Side-chain replacements in a minibinder against a Cytophagales anti-sigma factor antagonist

The starting design is an 86-residue minibinder that lays its second and third helices against a mostly helical face of the anti-sigma factor antagonist from Cytophagales. All structures and binding outcomes here come from computation, not measurement.

Target sequence: MKLTYTLEKENKAHFLFVKGDLIGDEVGPKLVELVSDAVNDGIKYFVVDLSEIRYISSSGIGLLITMLTKMRNAGGEVYLTSPSEHVKKLLIITKLNNIFTVFESIEEAKSKI

Starting design: SLLEEIVKLLQELSELDDYEELVNVLDLHIRVFIYLQQKIFELKQSKEEDAKEKLKEYKRYLRIVKKAYEKVLDKVIREYYEEENQ

Predicted starting complex, target first:
């Protein structure tokens, strides 16, 4: 399933809602560009909502890490939210739970911003 | 250099086939990948005389580590999905 996304810009944070398979295809560079734009706008919190993601490939994980590094180099942070139980287990096995802060919901993430 | 030796080790470790061993080395691959990305960012801003040569070298390391880390991830993710489907 092709990756689609919606970006919502708020005063302190950008919220990226992704849907489909995160596989590092031609949409990947666009997502990195969104992070670069957020950095240029002075945004310190970039939130990726995973509620509509079924599958994440190795290239998709690399994409998430690249977004994280770009935000952290600018003094910001990337949060992950709303992973399904399946995606939660994947994040643990691939060690991403040690790298990212993962929230159960978008509301929880907003409370920490 | 020590960094070059670490990069070569990560490349060698990416050839492991045992799931538990691959999971155990994954954290190191990810952290070196992040480190290299951060160093490249710093070198792009540097005015040091040898910054351009170091940048070229670190970009080469990043390319190698990215391939190695994705190879490890591919094997771990494949096993995970196979286990879930059984």
């Amino acid at each position: 399933m092709k990756l689609t996304y919606t970006l919502e810009k708020e005063n302190k944070a950008h919220f990226l809602f992704v849907k489909g398979d995160l596989i590092g295809d031609e949409v990947g560079p666009k997502l990195v560009e969104l992070v670069s734009d957020a950095v240029n706008d002075g945004i310190k919190y970039f939130v990726v909502d995973l509620s509509e993601i079924r599958y994440i490939s190795s290239s998709g994980i690399g994409l998430l890490i690249t977004m994280l590094t770009k935000m952290r180099n600018a003094g910001g942070e990337v949060y992950l939210t709303s992973p399904s139980e399946h995606v939660k287990k994947l994040l643990i096995i691939t060690k991403l739970n040690n790298i990212f802060t993962v929230f159960e919901s978008i509301e929880e993430a907003k409370s920490k911003i | 250099s020590l960094l070059e030796e670490i990069v070569k080790l990560l490349q060698e470790l990416s050839e492991l086939d045992d799931y538990e061993e691959l999971v155990n080395v994954l954290d190191l691959h990810i952290r070196v990948f992040i480190y290299l990305q951060q160093k490249i960012f710093e070198l792009k801003q540097s005015k040091e005389e040898d910054a351009k040569e170091k940048l070229k070298e670190y970009k080469r390391y990043l390319r190698i580590v990215k391939k190695a880390y994705e190879k490890v991830l591919d094997k771990v993710i494949r096993e995970y999905y196979e286990e879930e489907n059984q």

From the binder's second helix, Ile30, Phe33 and Ile34 cover a hydrophobic patch formed by target Ile65 and Ile99, flanked by binder Leu26 on one side and Gln37 and Phe41 on the other. The third helix gathers Glu70, Leu73, Asp74 and Ile77 around target Ser58, while its Tyr80 and Tyr81 meet target His86. Each design is compared with the working design, the best so far, beginning with this one.

The first design changes Leu26 to Trp and Ile34 to Asn, and the calculation strongly disfavors it. Leu26 rests on target Thr94 and Lys95, and Ile34 on the hydrophobic patch, but the variant cannot be placed reliably. Crowding by the indole and a polar amide on a nonpolar surface are both possible causes.

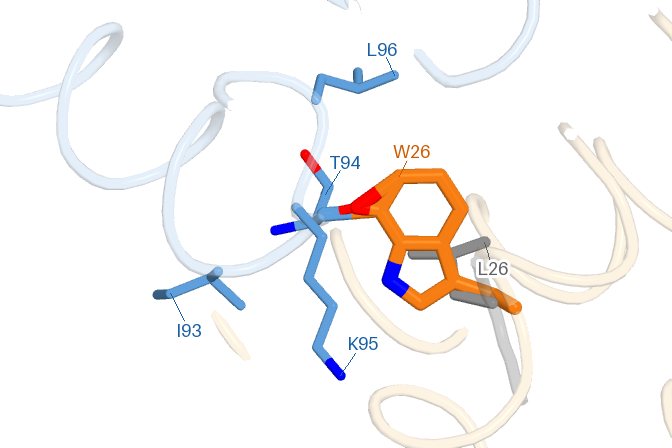
Leu26 to Trp near target Thr94 and Lys95, with the old side chain gray, the new one orange and target residues blue. Throughout, dashed lines are the polar contacts of just the one model drawn; the text follows the consensus of the predictions, so the two can differ.

Replacing Glu70 with Gln and Asp74 with Asn is predicted to diminish binding. Asn74 keeps the hydrogen bond to target Ser58, and Gln70 adds bonds to that serine and the backbone of target Ser59. These contacts do not explain the decline, though the loss of two negative charges may matter.

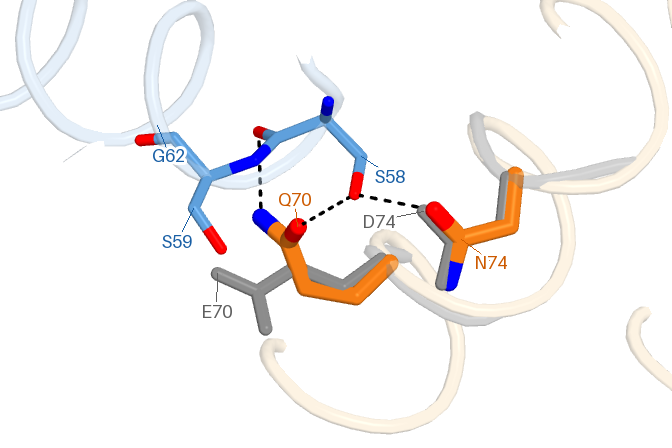
Glu70 to Gln and Asp74 to Asn beside target Ser58, Ser59 and Gly62.

With Ile34 to Tyr and Tyr69 to Ser, the design is less likely to bind, by the model. Position 34 leaves the hydrophobic patch for target Leu68 and Thr69, and the short Ser69 loses the tyrosine's contact with target Ile65. Uncovering the patch may outweigh a new hydrogen bond from binder Tyr81 to the backbone of target Ile56.

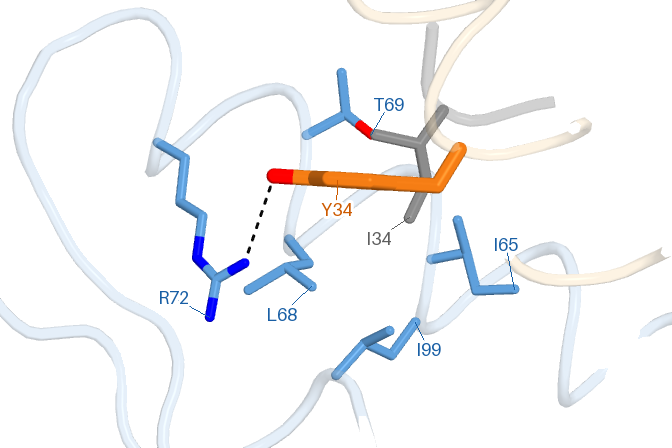
Ile34 to Tyr among target Ile65, Leu68, Thr69 and Ile99.

Ile30 to Ser and Val76 to Ile together are predicted to boost binding greatly. Ile76, one carbon larger than valine, settles against target Ile93, which Val76 only grazes. Ser30 gives up most of the contact with target Ile99, while binder Phe33, Glu70 and Ile77 gain contacts with target Gly62, Ser59 and Leu90, respectively. Binder Gln37 loses its hydrogen bond to target Thr69. Less bulk at 30 and more reach at 76 may seat the helices better, though their effects cannot be separated. Both replacements enter the working design.

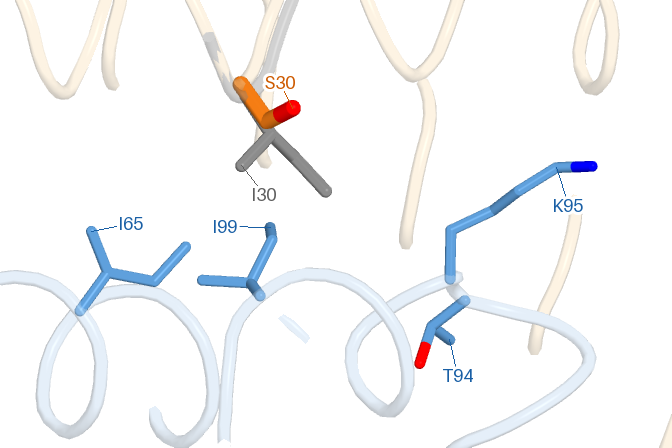
Ile30 to Ser near target Ile65 and Ile99.

Changing Phe41 to Ser and Tyr81 to Arg is expected to hurt. Ser41 hardly reaches target Asn73, where the phenyl ring rests. Arg81 stays on target Tyr55 but loses the tyrosine's packing and hydrogen bond with target His86. Broad aromatic rings may suit these two ends of the interface.

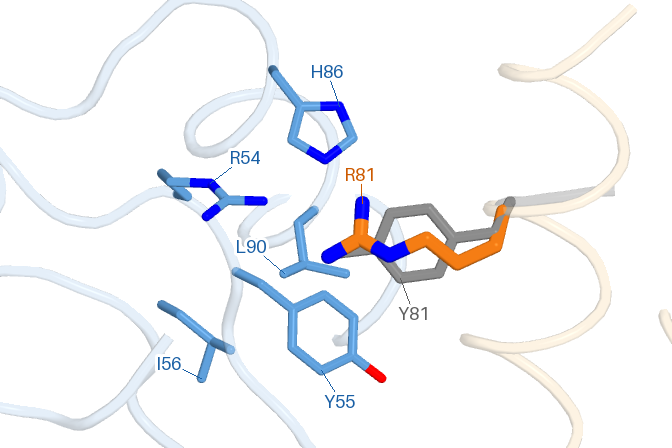
Tyr81 to Arg beside target Tyr55 and His86.

Leu73 to Tyr with Ile77 to Ala is predicted to destabilize the complex severely. Tyr73 retains the leucine's contacts with target Ser58, Ile61 and Thr94 and bonds to the backbone of target Ile56. Ala77, however, loses the isoleucine's hold on target Ser58, Leu90 and Thr94. The added hydrogen bond may be poor compensation for that packing.

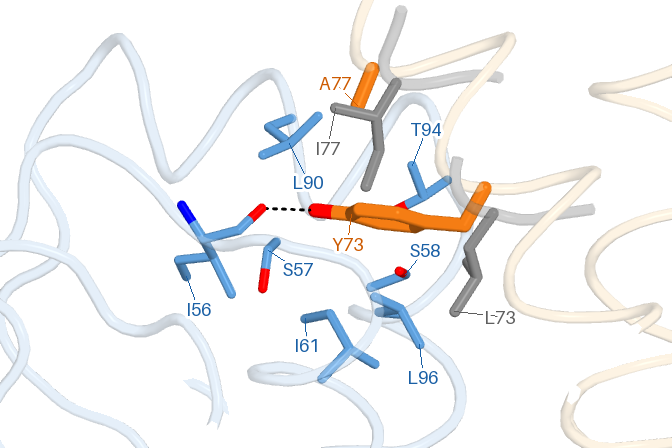
Leu73 to Tyr and Ile77 to Ala among target Ile56, Ser58, Ile61, Leu90 and Thr94.

The calculation heavily disfavors Tyr69 to Glu combined with Ile76 to Met. In the working design, Tyr69 covers target Ile61 and Ile65, and Ile76 meets target Ile93. The variant has no dependable modelled arrangement, but putting a carboxylate against two isoleucines is plausibly costly, as is trading a branched side chain for a flexible one.

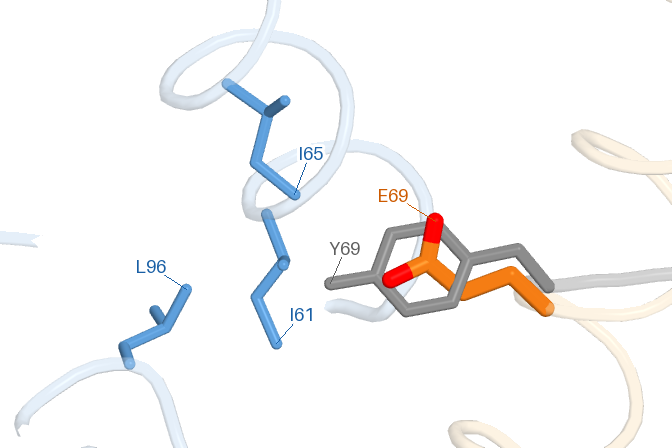
Tyr69 to Glu near target Ile61, Ile65 and Leu96.

A design carrying Ser30 to Val and Phe41 to Thr is much less likely to bind, by the model. Val30 reaches target Ile65 and Ile99, and Thr41 swaps ring packing for a hydrogen bond to target Asn73. Meanwhile binder Leu26, Phe33 and Tyr69 lose contact with target Lys95, Gly62 and Ile61, respectively, suggesting that local gains come at the expense of the wider fit.

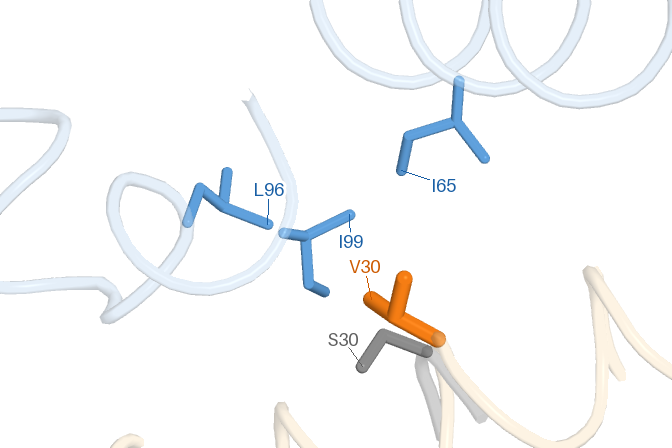
Ser30 to Val beside target Ile65, Leu96 and Ile99.

Gln37 to Leu and Leu73 to Gln leave predicted binding about the same. Leu37 gives up the hydrogen bond to target Thr66 but lies against target Ile65, Thr66 and Thr69. Gln73 keeps the leucine's contacts and bonds to the backbone of target Thr94, while binder Asp74 loses its bond to target Ser58. Gains and losses appear to cancel, and the working design is unchanged.

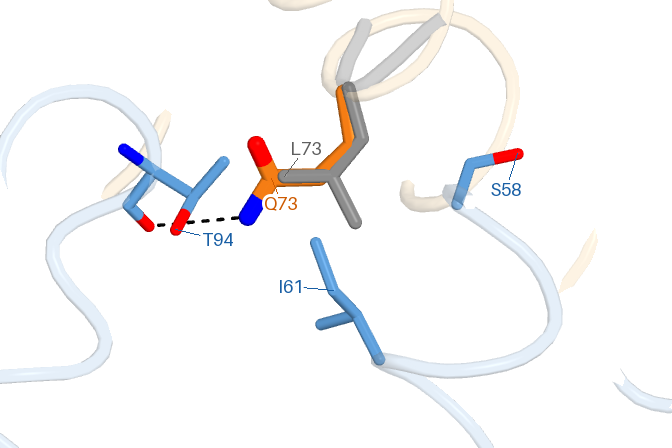
Leu73 to Gln among target Ser58, Ile61 and Thr94.

Ile34 to Met with Tyr80 to Arg is neither favored nor disfavored by the calculation. Met34 spans target Ile65 and Ile99, where the working design's Ile34 meets only the former. Arg80 keeps target Ile93 but loses Lys89, Leu90 and the bond to the His86 backbone. Better coverage of the patch may offset those losses. Neither replacement is kept.

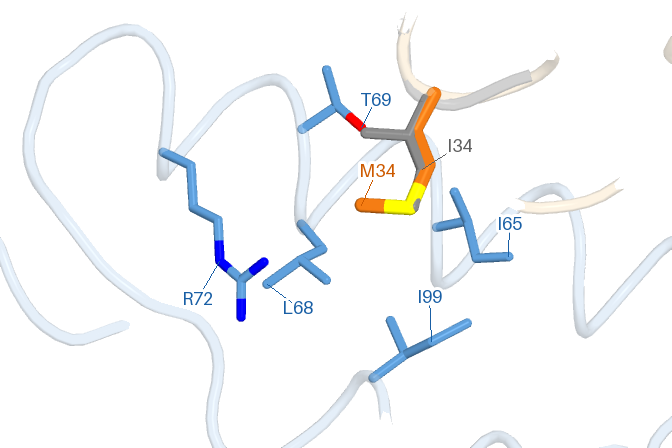
Ile34 to Met near target Ile65 and Ile99.

Changing Gln37 to Gly and Leu73 to Trp is expected to hurt badly. Gln37 normally meets target Thr66 and Thr69, and Leu73 fits among target Ser58, Ile61 and Thr94, but no trustworthy placement emerges for the variant. Glycine removes a side chain and tends to weaken helices, and tryptophan may be too large for the leucine's space.

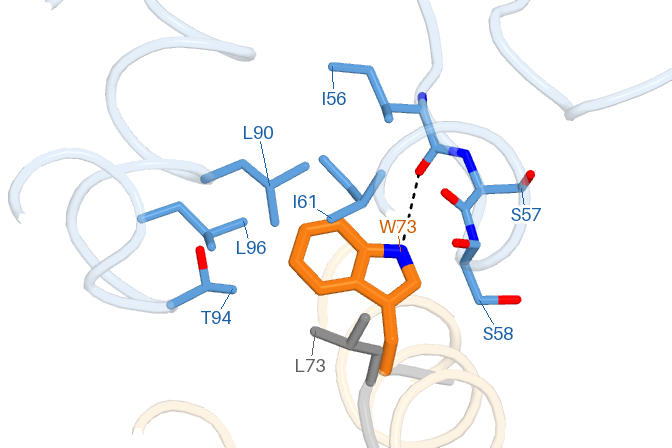
Leu73 to Trp with target Ser58, Ile61, Leu90 and Thr94.

Phe41 to Tyr and Ile77 to Phe are predicted to diminish binding sharply. Tyr41 still rests on target Asn73, and Phe77 adds target Ser57 and Ile61 to the isoleucine's contacts. Yet binder Ile76 comes away from target Ile93, and binder Leu26 from target Lys95. The larger residue at 77 may prop the interface apart.

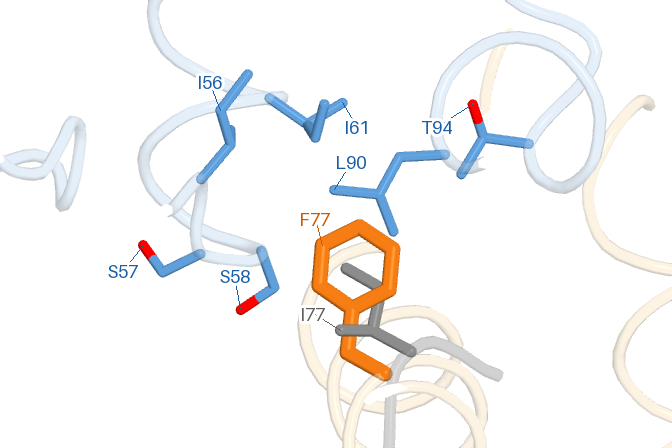
Ile77 to Phe among target Ser57, Ser58, Ile61, Leu90 and Thr94.

With Gln37 to Met and Asp74 to Asn, the model finds binding far less likely. Met37 touches target Ile65, Thr66 and Thr69 without the glutamine's hydrogen bond, and Asn74 now only brushes target Ser58. Both designs containing Asn74 fare worse, which hints that the carboxylate matters, although neither tests it alone.

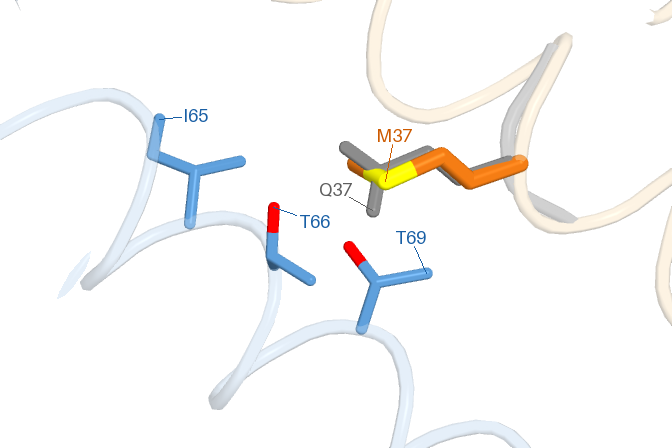
Gln37 to Met beside target Ile65, Thr66 and Thr69.

Pairing Phe33 to Leu with Gln37 to His is predicted to destabilize the complex greatly. Leu33 holds target Ile65 but not Gly62, and His37 holds target Thr69 but not Thr66. Binder Tyr69 also slips off target Ile65. Thinner coverage along this target helix is a likely reason.

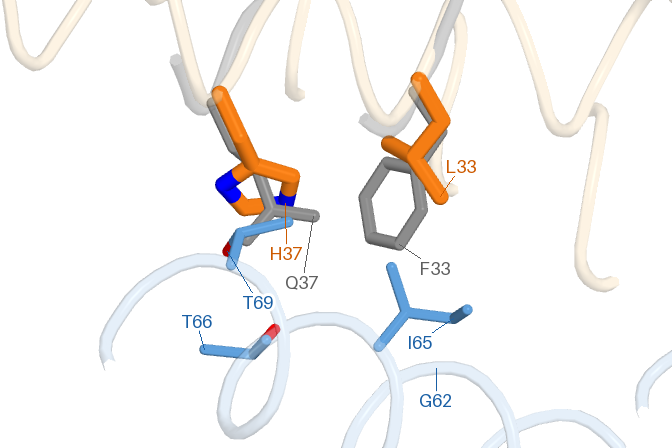
Phe33 to Leu and Gln37 to His along target Gly62, Ile65, Thr66 and Thr69.

Val23 to Gln with Leu26 to Ala is expected to help. Where Val23 only skims target Lys95, the longer Gln23 lies against target Ile93 and hydrogen-bonds to its backbone. Ala26 surrenders most of the leucine's packing, but binder Asp27 now meets target Lys95. Binder Ile34 regains target Ile99 and binder Gln37 its bond to target Thr69, although binder Ile77 leaves target Leu90 and Thr94. The small alanine may give the glutamine room to approach, but the credit belongs to the pair. Both join the working design.

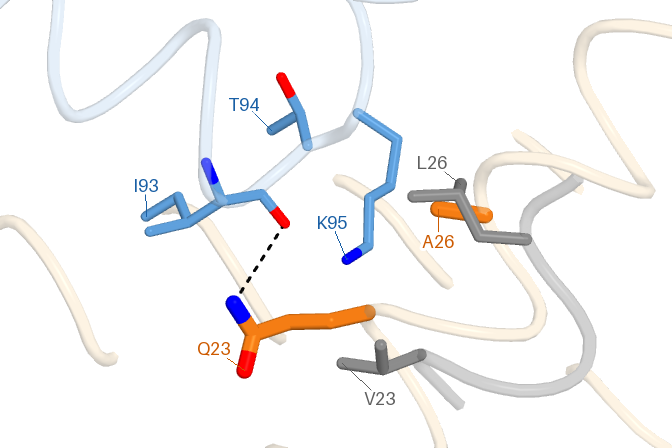
Val23 to Gln and Leu26 to Ala beside target Ile93, Thr94 and Lys95.

Arg31 to Ile with Phe33 to Leu is strongly disfavored by the calculation. Ile31 loses the arginine's faint contact with target Asn98, while Leu33 stays on target Ile65. Packing also lapses between binder Gln23 and target Ile93, and between binder Ile34 and target Ile99. The local changes seem small for such a decline, but Leu33 again appears in a much poorer design.

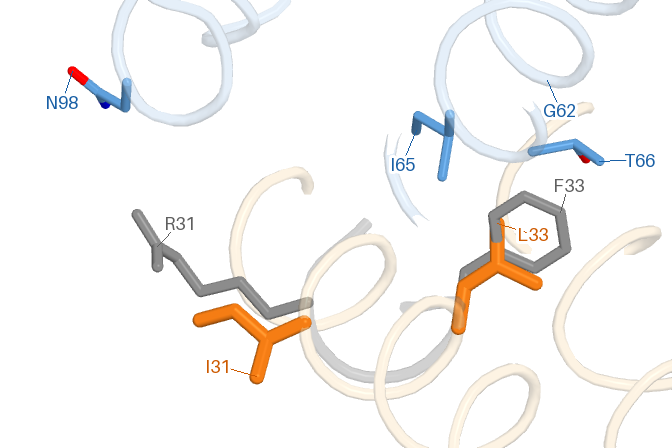
Arg31 to Ile and Phe33 to Leu near target Gly62, Ile65 and Asn98.

The best design overall carries Val23 to Gln, Leu26 to Ala, Ile30 to Ser and Val76 to Ile. Its interface is modelled with confidence, and it is predicted to be far more likely to bind than the starting design.

Final design: SLLEEIVKLLQELSELDDYEELQNVADLHSRVFIYLQQKIFELKQSKEEDAKEKLKEYKRYLRIVKKAYEKVLDKIIREYYEEENQ

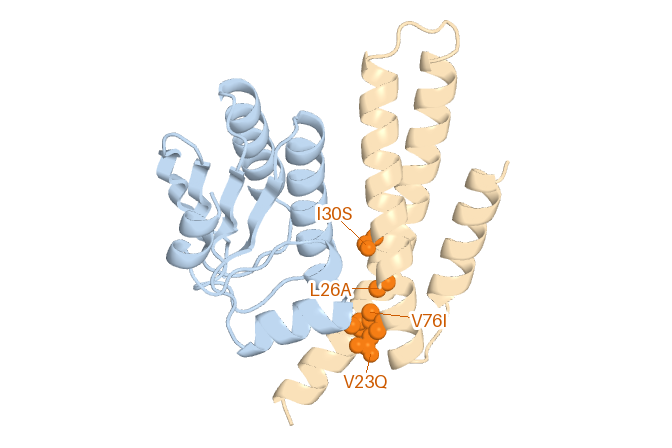
The final complex, with the target pale blue, the binder pale orange and side chains that differ from the start as orange spheres.

Against this target, the predictions favor nonpolar cover of target Ile61, Ile65 and Ile99, supplied by aromatic rings at binder positions 33 and 69 and isoleucine, or perhaps methionine, at 34. They favor engaging target Ile93 with binder Ile76 and Gln23, alongside small residues at 26 and 30. Hydrogen bonds run from binder Gln37 to target Thr66 and Thr69, and from binder Asp74 to target Ser58, with an acidic Glu70 beside it. Aromatic residues at binder positions 41, 80 and 81 hold the ends, against target Asn73 and around target His86.

Because the replacements come in pairs, each single-position preference is an inference. With that caution, the predictions favor medium-sized side chains at binder positions 73 and 77, avoiding large rings at either and alanine at 77. They also favor keeping the acids near target Ser58, retaining the binder's Phe33 and Phe41, and avoiding small polar or charged residues at 34 and 69.